A binder at this site had to pair with an exposed strand edge, cover the aromatic and aliphatic side chains beside it, and accommodate charges of both signs around the rim. The target was F(420)H(2) dehydrogenase subunit O, from Archaea. All structures and binding effects were computed, and none was measured experimentally.

Target sequence: MADCDLCGVSRPTLCPVKIFVPKFRKSYPKGTWKGLCEECTKRLHQANKTREQIGGSKCDLCGTTSSKGILLYKATITIPNFEEPYSTDETKRICEACLLAVDEVYKKHEARIKGEESHH

Starting minibinder, 81 residues: SIEERNRRIKARFRQLAKQRGAPPAELRVERDEPNDRVLLFLRFEKGYTRADLEPILAEHAEQVEREFGIPKVVPLMIEPN

The two are predicted to dock like this:
């Protein structure tokens, strides 16, 4: 079990996404690995399609900040509630670079699933 | 050494997977120093489910913490091409 790097919910496995983190650019110039659950990758894919801008100063995935305001996009993610049959939605603010990185992973995952369904 | 530790971490996973009859996996281990965790990259042949891995991953994480003092192992599933 490991916690999703975006929603914090524990999952048996996570999807690897390579994310550039400006704080670590000297040591990790090509980025660092984040683990996202499948639901979060789907939600960020949806956010990338919608491109709804949202106010804020920090990307919730890579931590990029700017005092002048960074361009961020709204992502709604779902937090399961194990005590209730309902889940809770949370708003995240994601920069374009992170949206694109996750979208690439989501598209590869979707292509694999559709290929498996076609080959019964 | 770091290389020896990574080899042992992989060997522990393979032992647990063998005990439960899981197919062999391609394994890669990386230390994620910024977040004080170990990344365990897994690639299985087609058809093996993530649910079948859960008990193996739980036991593996416990062994890694006990043997090496690493508090968190993050299993990352790499999709086959």
């Amino acid at each position: 079990m490991a916690d999703c790097d975006l929603c914090g919910v524990s999952r048996p496995t996570l999807c690897p996404v390579k994310i550039f983190v400006p704080k670590f650019r000297k040591s990790y110039p090509k980025g660092t690995w984040k683990g996202l659950c499948e639901e979060c990758t789907k939600r960020l894919h949806q956010a990338n399609k919608t491109r709804e801008q949202i106010g804020g100063s920090k990307c919730d995935l890579c931590g990029t900040t700017s005092s002048k305001g960074i361009l961020l996009y709204k992502a709604t993610i779902t937090i399961p509630n194990f005590e209730e049959p309902y889940s809770t939605d949370e708003t995240k603010r994601i920069c374009e670079a992170c949206l694109l990185a996750v979208d690439e992973v989501y598209k590869k995952h979707e292509a694999r699933i559709k290929g498996e369904e076609s080959h019964h | 050494s770091i290389e020896e530790r990574n080899r042992r971490i992989k060997a522990r996973f393979r032992q647990l997977a063998k005990q439960r009859g899981a197919p062999p996996a391609e394994l890669r281990v990386e230390r994620d120093e910024p977040n004080d965790r170990v990344l365990l990259f897994l690639r299985f042949e087609k058809g093996y489910t993530r649910a079948d891995l859960e008990p193996i991953l739980a036991e593996h994480a416990e062994q890694v913490e006990r043997e090496f003092g690493i508090p968190k192992v993050v299993p990352l599933m790499i999709e086959p091409n």

In the starting model, the binder's third strand made backbone hydrogen bonds to target L14, its second strand lay against target W33, and its second helix reached target P12 and T13. Each step was compared with the parent, meaning the best design up to that point.

Step 1, P75F/I78V, ranked worse. Binder P75, in the third strand, had rested on target T13 and paired its backbone with target L14, while binder I78 only grazed target P16. The variant could not be placed reliably on the target. A bulky phenyl ring may have disturbed the strand pairing, but this step alone could not separate the mutations.

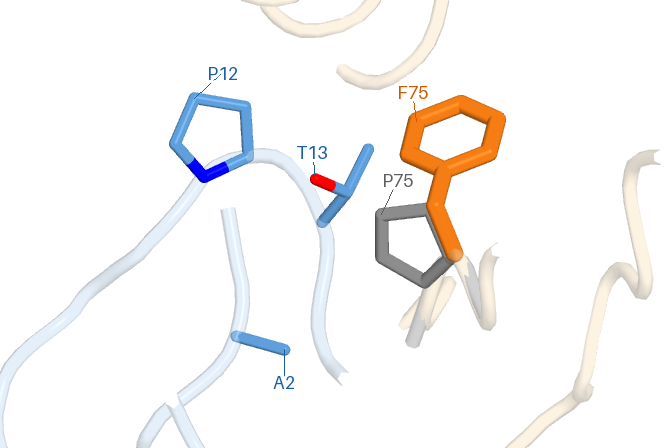
Binder P75F near target A2, P12 and T13, with the old side chain in gray, the new one in orange and target residues in blue. In every panel, a dashed line is a polar contact in that particular model; the description keeps to bonds found in a majority of the models.

Step 2, L39W/E54L, gave a large predicted loss. In the parent, L39 on the second strand lay against target W33, and E54 on the second helix touched target M1 and P12. No dependable complex emerged. Crowding by the larger indole and removal of a polar helix residue were both plausible causes.

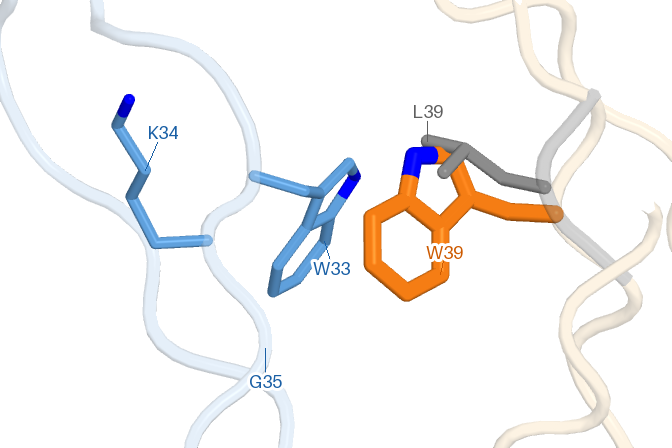
Binder L39W with target W33, K34 and G35.

In step 3, I78V was tried alone, and predicted affinity increased. Valine kept the β-branching that suits a strand while shedding one carbon. Both residues only brushed target P16, so the contacts did not explain the gain. This variant became the parent, and its result pointed to P75F as the harmful mutation in step 1.

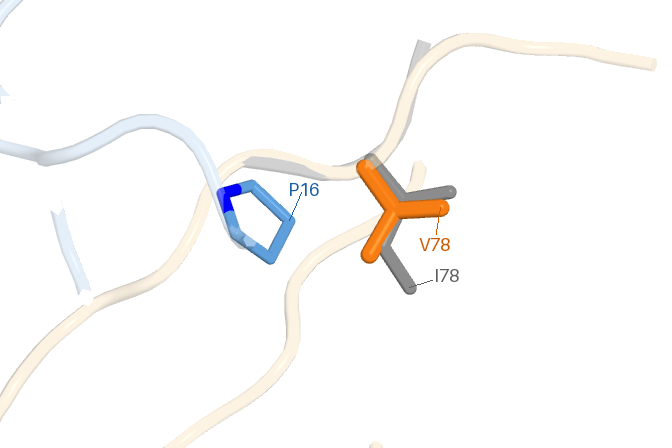
Binder I78V beside target P16.

With P75D in step 4, the modelled interaction got much weaker. The proline ring that had lain on target T13 gave way to a carboxylate, and the binding geometry became uncertain. Aspartate lacks proline's backbone restraint and is costly to shield from water, either of which could have undermined the pairing with target L14.

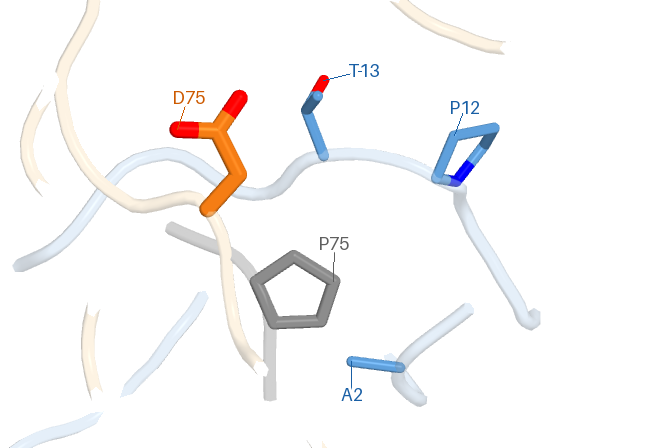
Binder P75D with target A2, P12 and T13.

Step 5 introduced F41W, and predicted affinity was far lower. Binder F41, on the second strand, had sat against target W33. Tryptophan preserved aromatic character, yet no reliable arrangement was found, suggesting that the space beside the target's indole could not take a larger ring system.

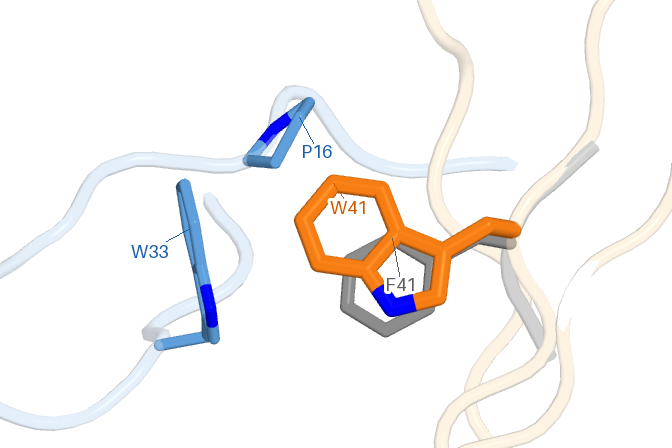
Binder F41W with target P16 and W33.

F41I, in step 6, ranked far worse. Isoleucine kept the position hydrophobic but replaced the flat ring against target W33 with a shorter, branched group. The complex was again poorly defined. Taken with the tryptophan result, this implied that shape mattered here as well as hydrophobicity.

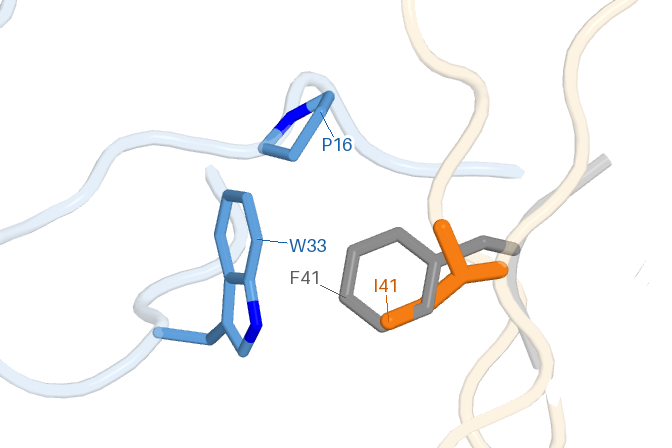
Binder F41I with target P16 and W33.

Step 7 combined D32V/P75S, and predicted affinity decreased sharply. Binder D32, on the first strand, had made only glancing contact with target W33, whereas P75 belonged to the paired strand. The new contacts could not be trusted. Loss of the proline ring fitted the earlier results at position 75, although D32V may have contributed.

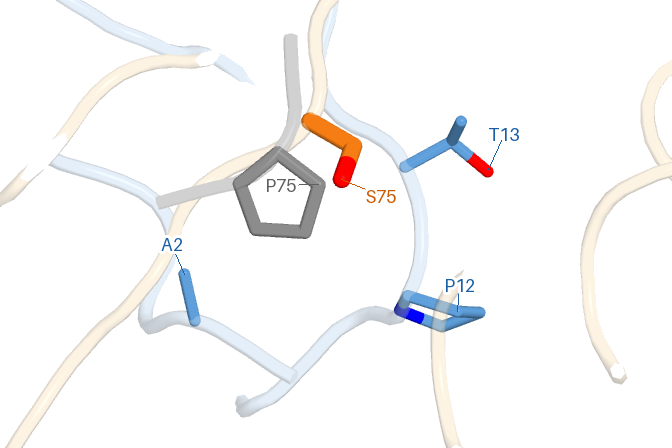
Binder P75S with target A2, P12 and T13.

For L39R/L76H in step 8, the predicted loss was large. Binder L39 had covered target W33, and L76 on the third strand had covered target L14 and P16. No credible placement remained. Putting charged or polar groups on this nonpolar surface was probably unfavorable, but the share of each mutation was unknown.

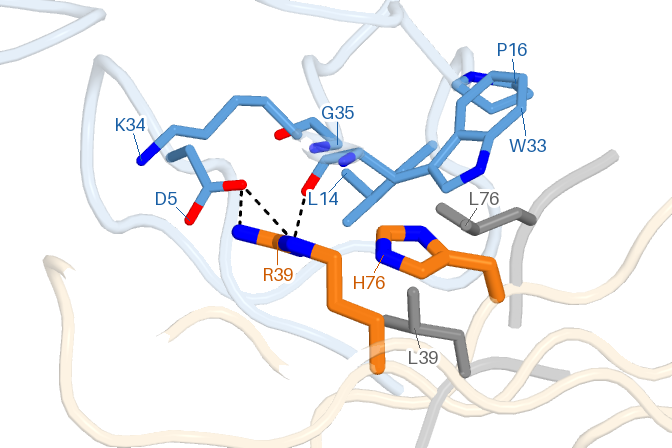
Binder L39R/L76H with target D5, L14, P16, W33, K34 and G35.

Step 9, R37Q, made the modelled interaction much weaker. From the second strand, binder R37 had formed a salt bridge with target D5 and a hydrogen bond to the backbone of target W33. Glutamine can donate hydrogen bonds but is shorter and neutral. Although the variant gave no dependable structure, the result suggested a need for arginine's charge, its reach or both.

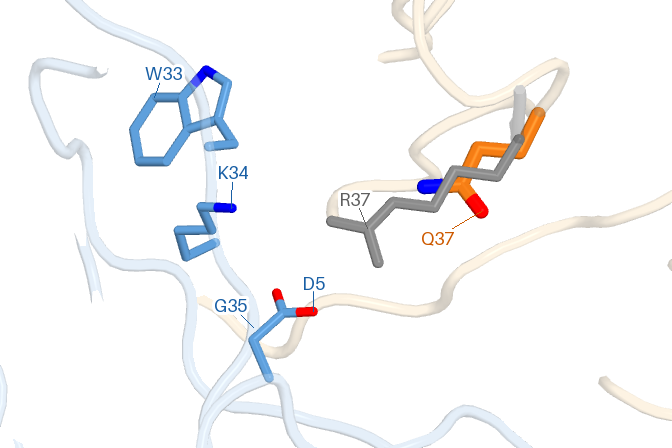
Binder R37Q with target D5, W33, K34 and G35.

Step 10 paired F41L/K46E and ranked far worse. Binder K46 lay in a loop without lasting target contact, while F41 touched target W33. The variant's position on the target was unresolved. Losing the phenyl ring was the likelier cause, given the other substitutions at 41, but the charge reversal was not tested separately.

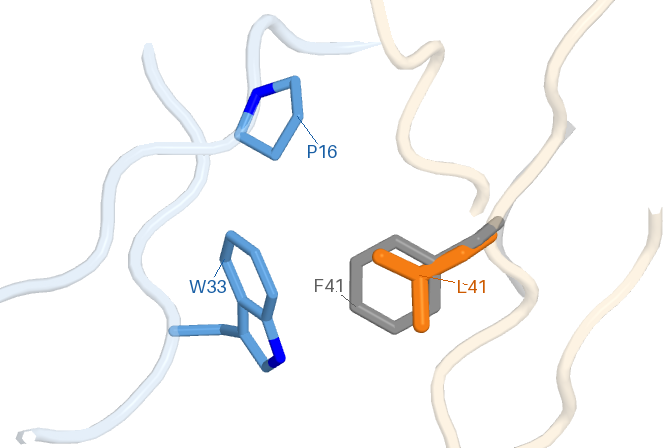
Binder F41L with target P16 and W33.

After K46R in step 11, predicted affinity was essentially unchanged. Neither lysine nor arginine held a persistent contact with the target from this binder loop, so exchanging one long cation for another apparently mattered little. The parent was kept.

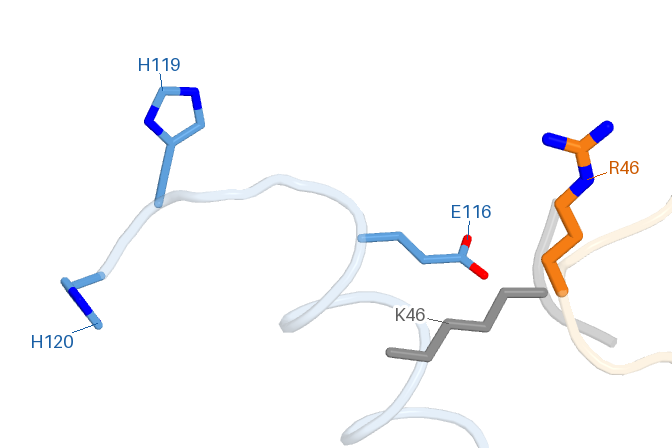
Binder K46R with target E116, H119 and H120.

Step 12, K46E/M77D, brought a steep decrease in predicted affinity. Binder M77, in the third strand, had leaned on target T13 and hydrogen-bonded through its backbone to target L14. Aspartate offers little nonpolar surface and favors strands poorly, which might explain why no reliable complex formed in the model. An effect of the accompanying loop mutation could not be excluded.

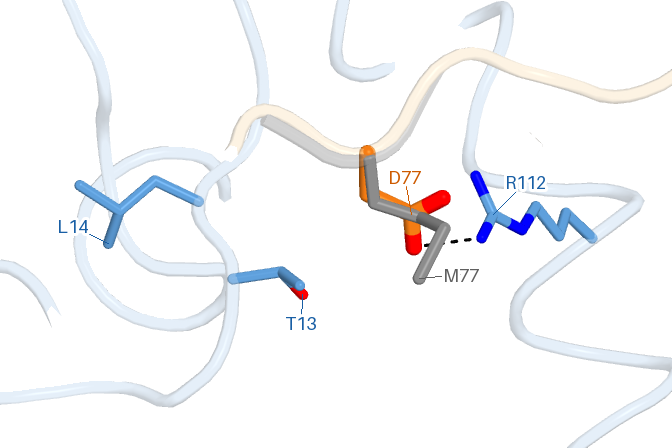
Binder M77D with target T13, L14 and R112.

In step 13, K46A/E79P ranked about level with the parent. Binder E79, in the loop after the third strand, had contacted target H109 and R112 and formed a salt bridge with the latter. Proline gave these up and settled against target K108, while binder A46 made no lasting contact. The salt bridge thus seemed replaceable, perhaps by new packing or a stiffer backbone. Neither mutation was carried forward.

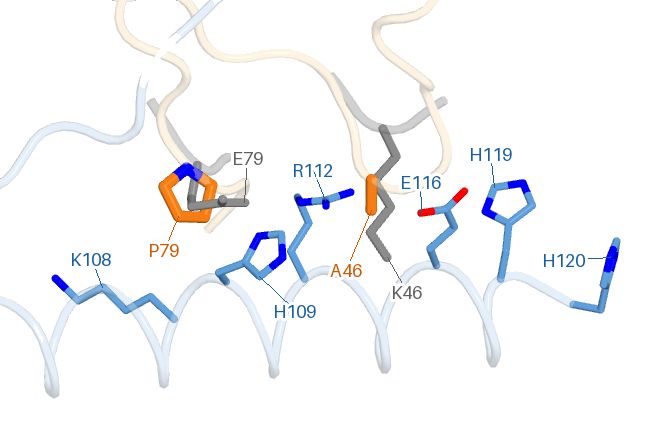
Binder K46A/E79P with target K108, H109, R112, E116, H119 and H120.

Step 14 tried E79F, and predicted affinity was lower. Phenylalanine lost the contacts with target H109 and R112 and, unlike proline, found no stable partner in exchange. Elsewhere, binder F41 gained contact with target P16, evidently too little to compensate.

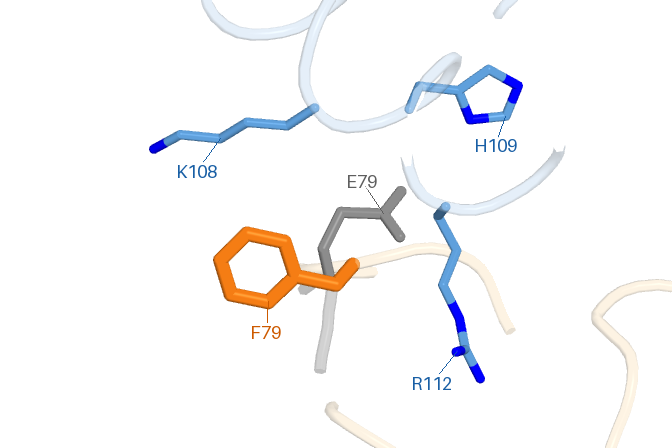
Binder E79F with target K108, H109 and R112.

E30W in step 15 produced a large predicted loss. Binder E30, on the first strand, had only skimmed target W33, and the variant could not be positioned with confidence, so the contacts offered little explanation. A bulky indole might have interfered with the packing around that target residue.

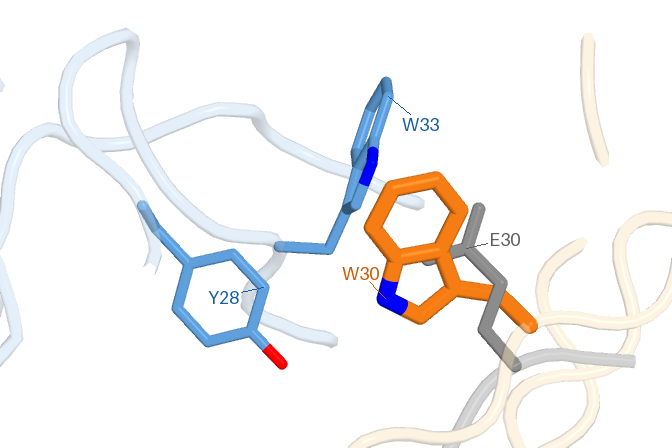
Binder E30W with target Y28 and W33.

With E33Q/L57V in step 16, the modelled interaction got much stronger. Binder loop residue 33 stayed in marginal contact with target Y28. On the second helix, L57 had scarcely reached target P12 and T13, whereas V57 sat against T13. Binder E54 gained packing and a hydrogen bond with target T13, binder F41 reached target P16, and binder P75 lost its packing on T13.

The smaller valine may have let the helix settle more closely onto this target loop, though removal of the charge at 33 could also have helped. Both mutations joined I78V in the new parent.

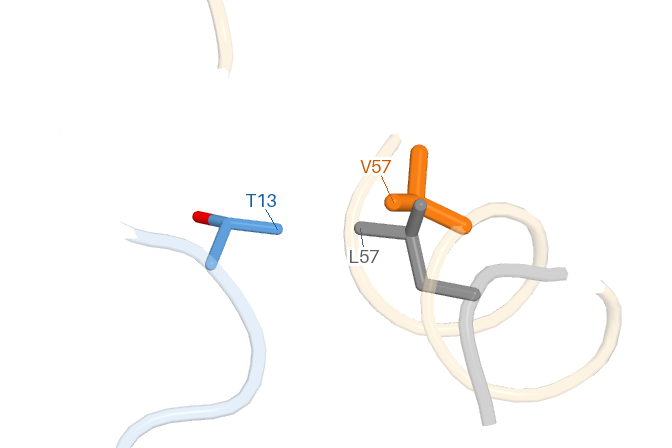
Binder L57V beside target T13, with the old binder laid onto the new pose.

Step 17, P34L/L39N, decreased predicted affinity. In the binder loop, L34 kept proline's contacts with target F24 and Y28 and added target T32. Binder N39, however, hardly reached target W33, and binder R37 lost its hydrogen bond to that residue's backbone. Binder K72 gained a hydrogen bond to the backbone of target M1, and binder P75 returned to target T13. Poorer coverage of W33 plausibly outweighed these additions, although neither mutation was isolated.

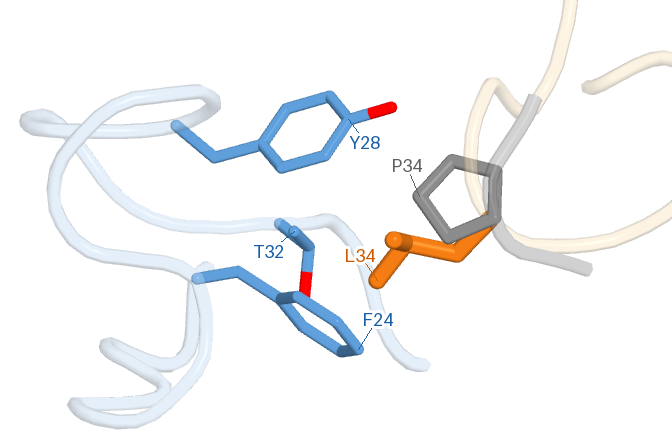
Binder P34L with target F24, Y28 and T32.

In step 18, E79D ranked far worse. Aspartate retained the hydrogen bond to target H109 and the salt bridge with target R112, but no longer touched target K108. The binder's second helix also changed partners: E54 and V57 left target T13 for target M1 and P12, respectively, costing the E54 hydrogen bond, while binder P75 regained T13. Holding the same polar partners with a shorter side chain may have pulled the binder out of its favorable position.

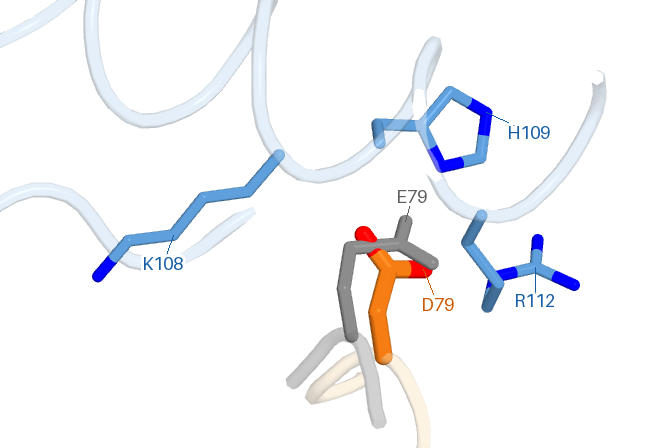
Binder E79D with target K108, H109 and R112.

Step 19, P34A/R50L, weakened the modelled interaction. Binder A34 lost target F24 and kept only a trace of contact with target Y28. On the second helix, R50 had hydrogen-bonded to target T13 and formed a salt bridge with target E38, and leucine could do neither. Binder E79 also lost packing against target R112. Removing the positive charge near R112 and gaining a hydrogen bond from binder K72 to the target M1 backbone apparently did not make up for this. Either mutation could have caused the loss.

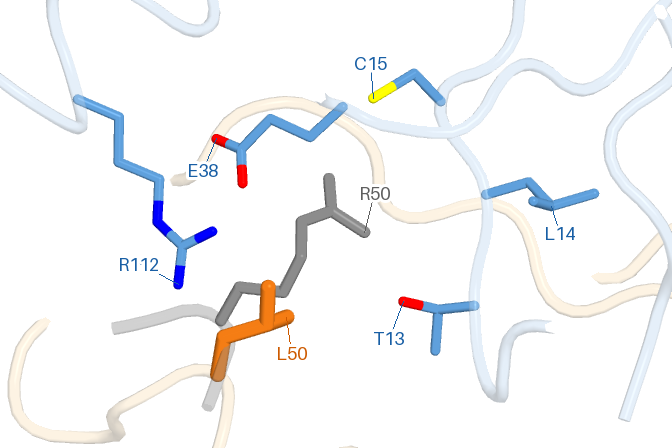
Binder R50L with target T13, L14, C15, E38 and R112.

The best design in the series was the step 16 variant, E33Q/L57V/I78V. It ranked far better than the start, and its interface was predicted with confidence.

Final sequence: SIEERNRRIKARFRQLAKQRGAPPAELRVERDQPNDRVLLFLRFEKGYTRADLEPIVAEHAEQVEREFGIPKVVPLMVEPN

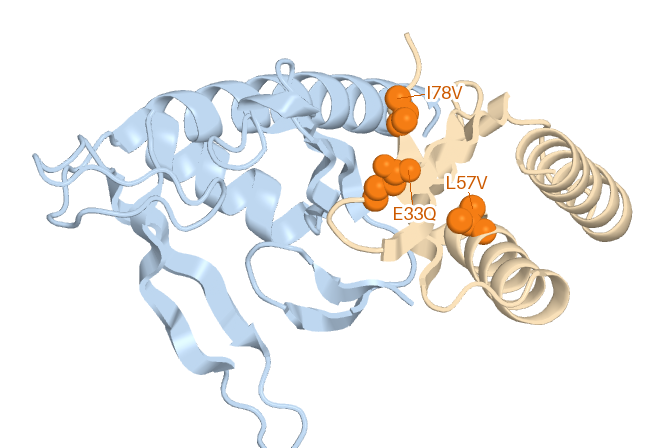
The whole final complex, with the target in pale blue, the binder in pale orange and the side chains that differ from the start as orange spheres.

Overall, the predictions favored a binder strand paired with target L14 through the backbones of P75 and M77, with nonpolar L76 between them. Beside it, they favored leucine at binder position 39 and phenylalanine at 41 against target W33, and arginine at 37 to reach target D5. Every variant that altered one of these residues ranked worse, whether it added bulk, changed shape or changed polarity, although many carried a second mutation. Tryptophan at nearby binder position 30 was also disfavored.

Around that core, the preferred design kept binder P34 against target F24 and Y28, and gathered binder R50, E54 and V57 around target T13, with R50 also bridging to target E38. Compact valine was favored at binder position 78, and at 57 in company with Q33. Binder position 46 tolerated arginine or alanine. At 79, the predictions favored glutamate's full reach toward target K108, H109 and R112, tolerated proline in an earlier parent, and argued against both an aromatic ring and the shorter aspartate.